The target was a DUF4913 domain-containing protein from Actinomycetes, possibly a single domain of it. Its site combined a partly hydrophobic helical surface with neighboring loops bearing basic side chains, and the binder was an antibody Fv.

Target sequence: MQFPTLPAFVAYLADLYRREVFDSSERVWCPKWWEHPEAIARLEAMWRALEALRQDPATGISVWFRDHADVHMAQLMQPHGPFRGCTATRGHSIEPLKPLPLDDPPAEWWPEEHSGP

Starting design: VH: DVQLQESGPSLVKPSQTLSLTCSVTGDVVSIHSWSWIRKFPGNRLEYMGYVIFLDYTGYNPSLKSRISITRDTSKNQYYLDLNSVTTEDTATYYCANLARFYWGQGTLVTVSA VL: DIVLTQSPATLSVTPGNSVSLSCRASQSVKEDLHWYQQKSHESPRLLIKYADELESGIPSRFSGSGSGTDFTLSINSVETEDFGMYFCQQDHTMLNTFGGGTKLEIK

Predicted starting complex, target first:
Amino acid sequence: MQFPTLPAFVAYLADLYRREVFDSSERVWCPKWWEHPEAIARLEAMWRALEALRQDPATGISVWFRDHADVHMAQLMQPHGPFRGCTATRGHSIEPLKPLPLDDPPAEWWPEEHSGP
Amino acid sequence: DVQLQESGPSLVKPSQTLSLTCSVTGDVVSIHSWSWIRKFPGNRLEYMGYVIFLDYTGYNPSLKSRISITRDTSKNQYYLDLNSVTTEDTATYYCANLARFYWGQGTLVTVSA
Amino acid sequence: DIVLTQSPATLSVTPGNSVSLSCRASQSVKEDLHWYQQKSHESPRLLIKYADELESGIPSRFSGSGSGTDFTLSINSVETEDFGMYFCQQDHTMLNTFGGGTKLEIK
Repeated sequence: MQFPTLPAFVAYLADLYRREVFDSSERVWCPKWWEHPEAIARLEAMWRALEALRQDPATGISVWFRDHADVHMAQLMQPHGPFRGCTATRGHSIEPLKPLPLDDPPAEWWPEEHSGP
Repeated sequence: DVQLQESGPSLVKPSQTLSLTCSVTGDVVSIHSWSWIRKFPGNRLEYMGYVIFLDYTGYNPSLKSRISITRDTSKNQYYLDLNSVTTEDTATYYCANLARFYWGQGTLVTVSA
Repeated sequence: DIVLTQSPATLSVTPGNSVSLSCRASQSVKEDLHWYQQKSHESPRLLIKYADELESGIPSRFSGSGSGTDFTLSINSVETEDFGMYFCQQDHTMLNTFGGGTKLEIK
């Protein structure tokens, strides 16, 4: 593997995928990305995809940008995305985004698996 | 609303494994970052390590092969295991979500024969 | 590994006087430095976050300043309830670190 850890990949990505995130109304970024579960999941997906796709010298990197990096970075950096409330200068906001609201579905649609008397 | 509560033995013999549980209410252990910190009798604090989403962990190099931090999302708990303890591991142990500045109450663990 | 060095180790003060506590980082932590008070047998109490943001419910006699490597906690007109241990903490890196602490005691 080119990168032994997720943080090593993220450091590489931050140097490669440069965008204006200071004083920007169009993009947001959190330096403490590890405090955001969605960011960890997306960055992990990008890392694993790069490790596989870079083995194809013809199109691997191009596919990685198109199918993985550009998609995930757009989702992470959008102003109303997972980094909302954070800034590139002061870092992570302590007021986390709330979970999506859910109602309880009818129990009879998803019966519990029952084992026992 | 978020509460963290340490539990486990208050006395451990040298060479044994110190095992502690942090029970979390008002938040979900499977997400966020969760840490263990200890305070020695001389009032020095030591950051021991963390576990985050997808079970990534990081440990203080001074503890490296002796420490393990794990979690059980079904119980909403995370754990500290510290192997091969000595009397120098006597401390008050805290679980914490430091990014949100939540601390447990702390539990004193004494290592003595 | 970022080392936080607090000075002085002990600070004696007469109530009503003002004091400053120092925290120095071995490398830049930008503004990712937080100050706690800890009294005997209690969990640390957050005072200042991100170098200079006063935590809700903390008296305004507490203030913080600094950036990079040099940080100061100031207490104007110390009250008897302020005596205890004070720690700085950095979370600039995933592995956090704490300073050695400053004991604030009555003169």

All structures and outcomes were computed rather than measured, with each substitution's effect inferred from a predicted complex. Numbering runs sequentially along each chain; binder residues are marked VH or VL, and the rest are the target's.

Initially, VH I52, F53, L54 and Y56 surrounded target I40, while acidic VL side chains paired with target K32 and R90. This was the first baseline, and substitutions were carried forward only when a design improved on the baseline.

The binder was first modified through VL Y50M and VL M94Y, and its predicted affinity fell sharply. VL Y50 had hydrogen-bonded with target R90 and H92, and VL M94 had rested on target W34. The new binder could not be placed reliably, so either the lost ring or the added bulk might have been responsible.

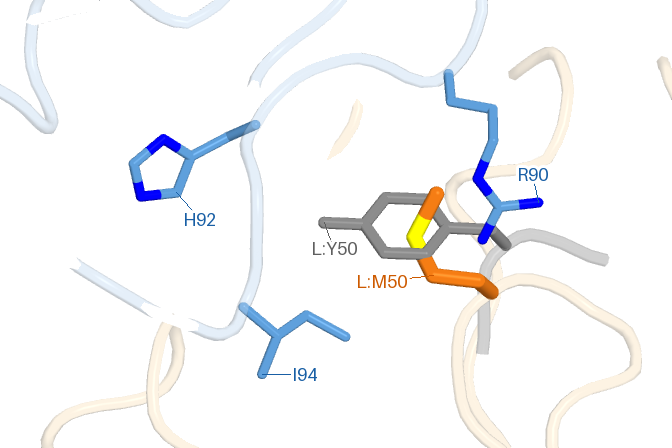
VL Y50M is shown with the old side chain in gray, the new in orange, and target R90, H92 and I94 in blue. Dashes in these pictures mark polar contacts in a single prediction; the discussion ignores those that don't recur across predictions.

VH F53W with VL D91S merited a look because it greatly impaired predicted binding. VH F53 had covered target P37, I40 and A41, and VL D91 had lain against target K32. Tryptophan may have crowded the helix, but no dependable complex emerged to show it.

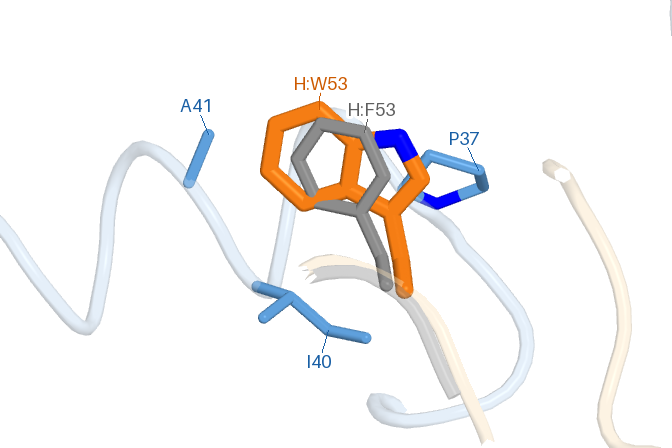
VH F53W is shown with target P37, I40 and A41.

Against the baseline, VH I52V with VL D91L was predicted to give a far poorer binder. Valine shortened a side chain touching target I40, and leucine removed a negative charge beside target K32. Their new contacts could not be established.

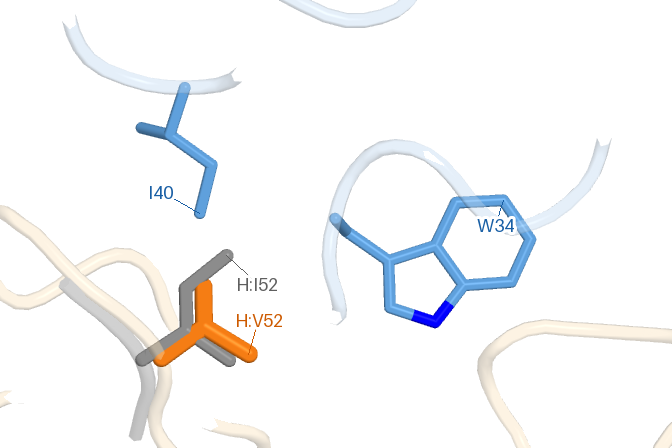
VH I52V is shown with target W34 and I40.

With VH V29D and VL H92K, predicted affinity rose sharply. VH V29 had lacked a steady partner, whereas the aspartate met target P99. VL H92 had grazed target K32 and W34, and the lysine grazed only W34. Elsewhere, VH H32 replaced VH I31 against target P37, VH F101 left target I94, and VL Y50 settled against target R90, now bonding to that residue's backbone. The gain may have reflected this wider adjustment, since the direct contacts hardly explained it. Both substitutions entered the baseline.

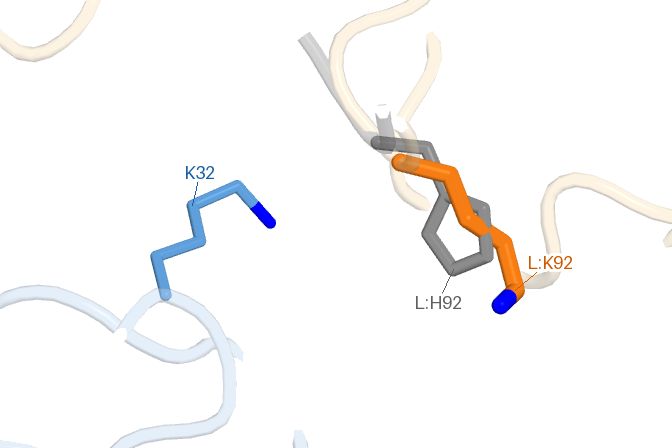
VL H92K is shown with target K32.

VH S33Q with VH L54I was instructive because it severely weakened modelled binding. VH S33 had hydrogen-bonded to target E35, and VH L54 had touched target I40. The longer glutamine or the differently branched isoleucine may have fitted badly, though the resulting structure was too uncertain to tell.

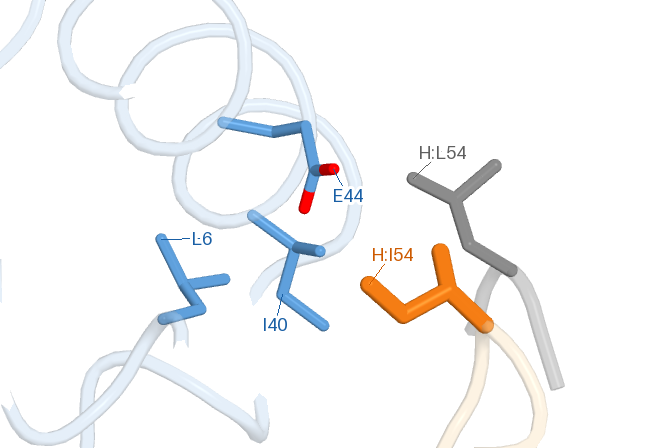
VH L54I is shown with target L6, I40 and E44.

Relative to the baseline, VH I52S, VH N97T and VL Y50F were predicted to leave a much weaker binder. Serine removed hydrophobic bulk beside target I40, threonine replaced a residue that only brushed target E35, and phenylalanine lacked the hydroxyl that had bonded to the backbone of target R90. No reliable binding arrangement was found.

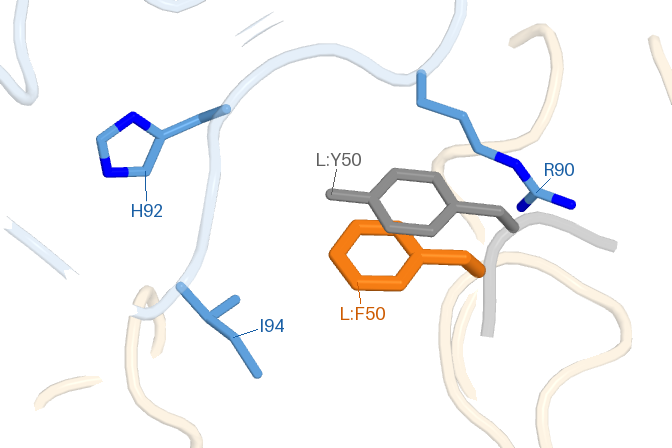
VL Y50F is shown with target R90, H92 and I94.

When the binder received VH I52L and VL T93S, its predicted affinity held about steady. Leucine kept the contact with target I40 and also reached target W34, while VL position 93 had no lasting contact before or after. A hydrophobic side chain of equal size thus seemed acceptable at VH position 52, but neither substitution was retained.

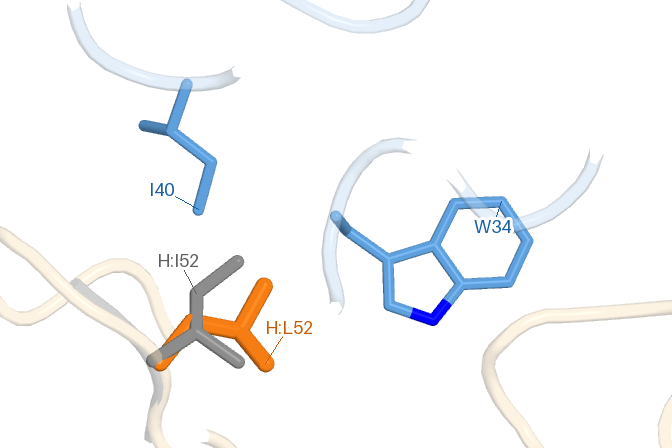
VH I52L is shown with target W34 and I40.

VH Y56T with VH N97S deserved attention because it impaired predicted binding. VH Y56 had spanned target L6, I40 and E44 and hydrogen-bonded to E44; threonine maintained none of this. That loss probably mattered more than losing the glancing contact between VH N97 and target E35, although the two were not separated.

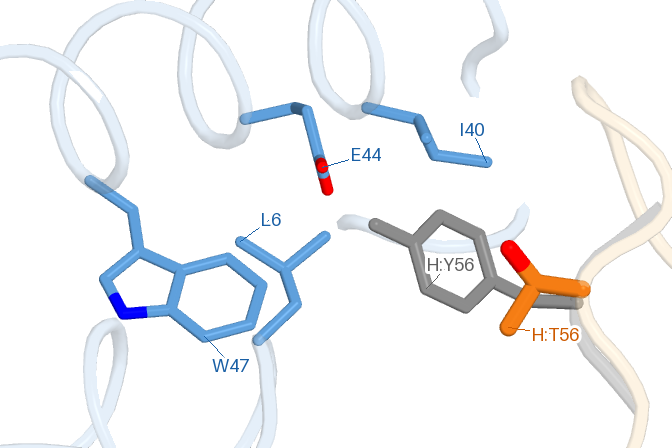
VH Y56T is shown with target L6, I40, E44 and W47.

Compared with the baseline, VH S30D with VH S33D was expected to bind less well. VH position 30 stayed against target P96, but VH position 33 exchanged its hydrogen bond to target E35 for a close approach of two negative charges, a likely source of repulsion. VL Y50 also lost its bond to the backbone of target R90.

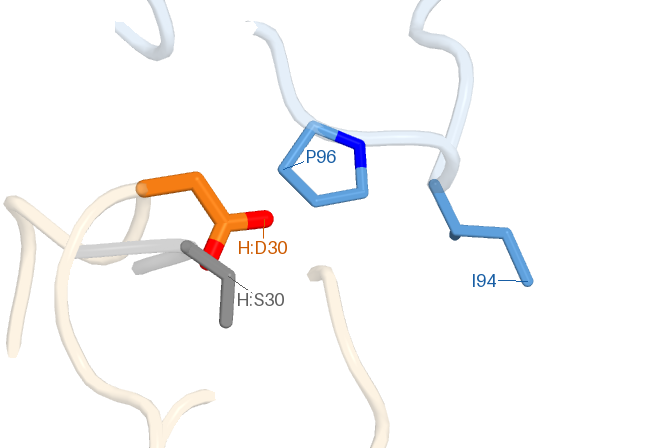
VH S30D is shown with target I94 and P96.

Another design introduced VH S33L, F53Q and L54V, and computed affinity dropped steeply. Leucine could not reproduce serine's hydrogen bond to target E35, while glutamine and valine offered less hydrophobic surface to the patch formed by target P37 and I40. Without a trustworthy complex, these explanations remained conjecture.

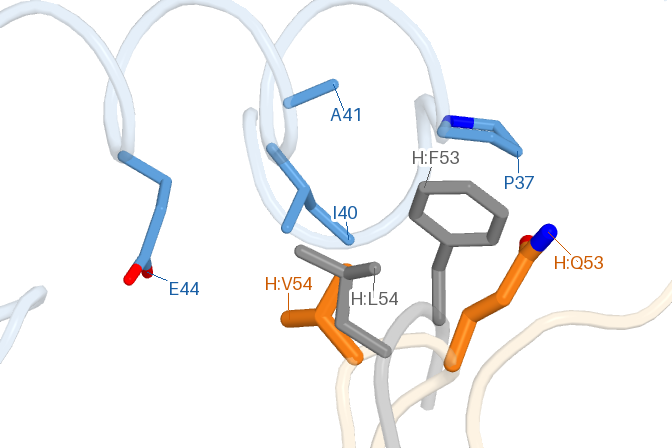
VH F53Q and L54V are shown with target P37, I40, A41 and E44.

VH S33T with VH F53M was worth examining because it reduced predicted binding. Threonine preserved the hydrogen bond to target E35, and methionine still covered target P37 and I40. New hydrogen bonds even joined VH R100 to target H92 and VL Y50 to target R90, so the contacts did not explain the decline.

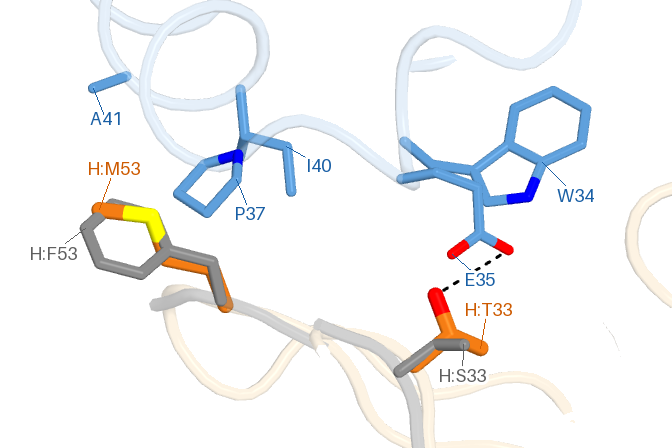
VH F53M and S33T are shown with target W34, E35, P37, I40 and A41.

Against the baseline, VH S30T, VH F53H and VL D91Y were predicted to make a better binder. VH T30 remained on target P96, and VH H53 kept a ring against target P37 and I40. VL D91 had simply rested on target K32; the tyrosine kept that contact, bonded to K32 through its own backbone, lay against target W34, and hydrogen-bonded to target W34 and E35. A ring tipped with a hydroxyl plausibly suited this mixed aromatic and polar surface, although its contribution was not isolated. All three substitutions joined the baseline.

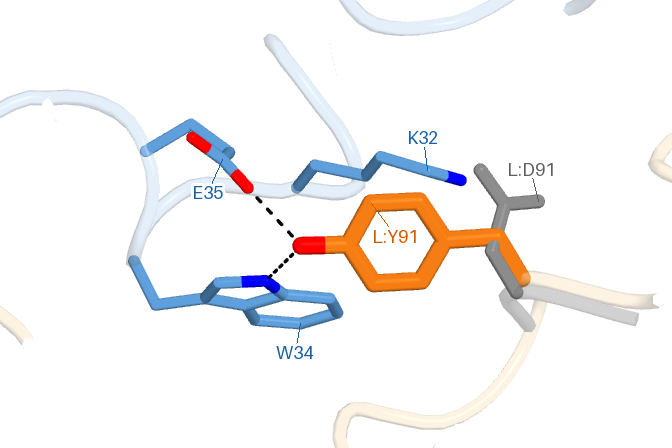
VL D91Y is shown with target K32, W34 and E35.

The binder was next altered through VH Y56F and VL Y91V, and its predicted affinity fell. Phenylalanine preserved the packing against target L6, I40 and E44 but lost the hydrogen bond to E44. Valine kept only the backbone bond to target K32, giving up target W34 and E35. Either loss could have contributed.

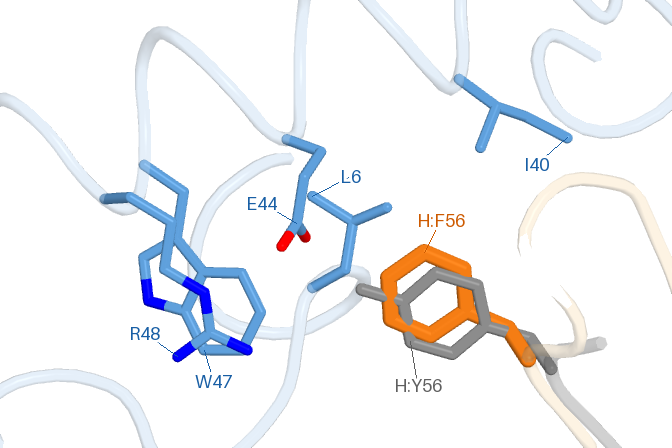
VH Y56F is shown with target L6, I40, E44, W47 and R48.

VH H32F, VH Y56D and VL Y91R merited study because together they greatly impaired modelled binding. VH F32 touched target E35 as well as P37, but VH D56 replaced the tyrosine's contacts with a negative charge near target E44. VL R91 retained just the backbone bond to target K32, suggesting that length could not substitute for a ring.

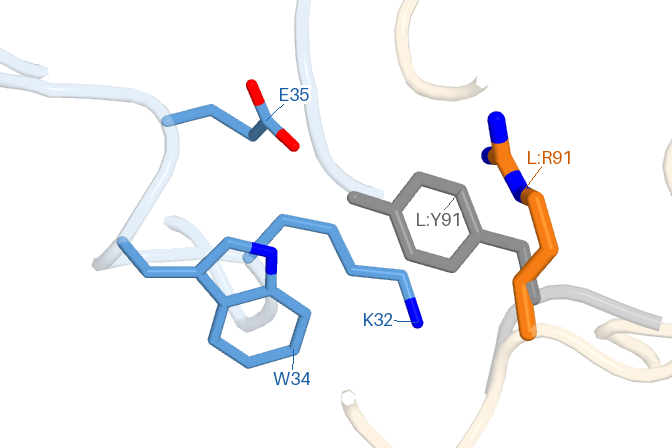
VL Y91R is shown with target K32, W34 and E35.

Set against the baseline, VH I52G, VL Y91D and VL K92S were predicted to yield a far poorer binder. Glycine gave up target I40, and serine lost faint contacts with target K32 and W34. Aspartate formed a salt bridge with target K32 but no longer engaged W34 or E35. VH Y56 also slipped off target L6.

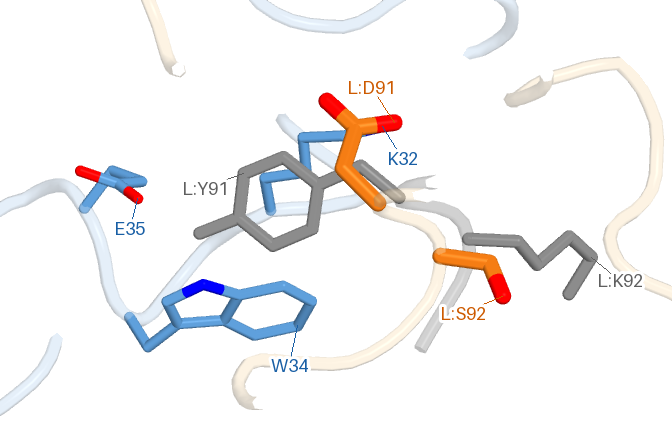
VL Y91D and K92S are shown with target K32, W34 and E35.

With VH H32Y and VL M94V, computed affinity declined. Tyrosine added target E35 to the existing contact with P37, and valine touched target W34 as methionine had. These contacts offered no clear reason for the result.

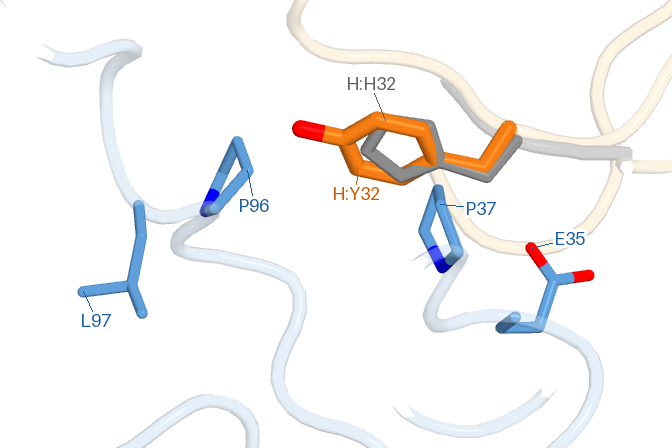
VH H32Y is shown with target E35, P37, P96 and L97.

VH H32N, VH A99S and VL Y91D were informative because they weakened predicted binding. VH N32 stayed on target P37 and bonded to the backbone of target E35, while VH S99 added a hydrogen bond to E35, which alanine had merely touched. VL D91 again paired with target K32. These polar gains apparently did not repay the loss of tyrosine's contacts with target W34 and E35.

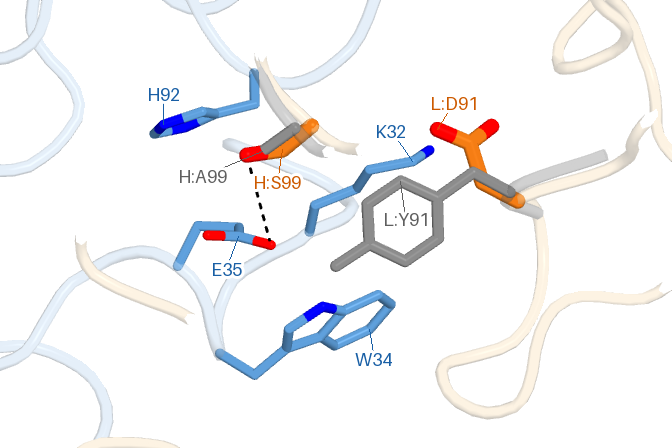
VL Y91D and VH A99S are shown with target K32, W34, E35 and H92.

The best design overall therefore carried VH V29D, S30T and F53H with VL D91Y and H92K. It was predicted to bind far better than the start, with moderate confidence in its modelled interface.

Final design: VH: DVQLQESGPSLVKPSQTLSLTCSVTGDVDTIHSWSWIRKFPGNRLEYMGYVIHLDYTGYNPSLKSRISITRDTSKNQYYLDLNSVTTEDTATYYCANLARFYWGQGTLVTVSA VL: DIVLTQSPATLSVTPGNSVSLSCRASQSVKEDLHWYQQKSHESPRLLIKYADELESGIPSRFSGSGSGTDFTLSINSVETEDFGMYFCQQYKTMLNTFGGGTKLEIK

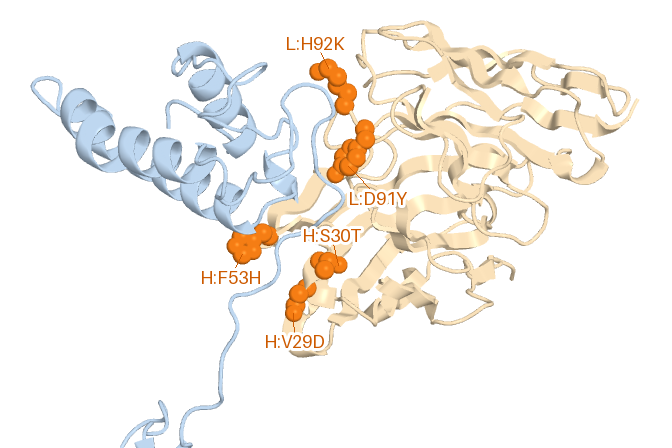
The final complex is shown with the target in pale blue, the binder in pale orange, and side chains differing from the start as orange spheres.

Because substitutions always came in groups, preferences at single positions remained inferences. The predictions favored tyrosine at VH 56, facing target L6, I40 and E44, and at VL 91, facing target K32, W34 and E35, each combining packing with hydrogen bonding. Around target P37 and I40, they favored histidine at VH 32, isoleucine or leucine at VH 52, a single ring at VH 53 and leucine at VH 54. The best design also placed the small VH S33 at target E35, VH D29 and T30 on target P99 and P96, and VL M94 on target W34. VL D32 paired with target K32, while VL Y50 and the acidic VL E31, D52 and E53 surrounded target R90. The predictions disfavored acids beside target E35 or E44, smaller side chains around target I40, and trading the VL 91 tyrosine for a salt bridge.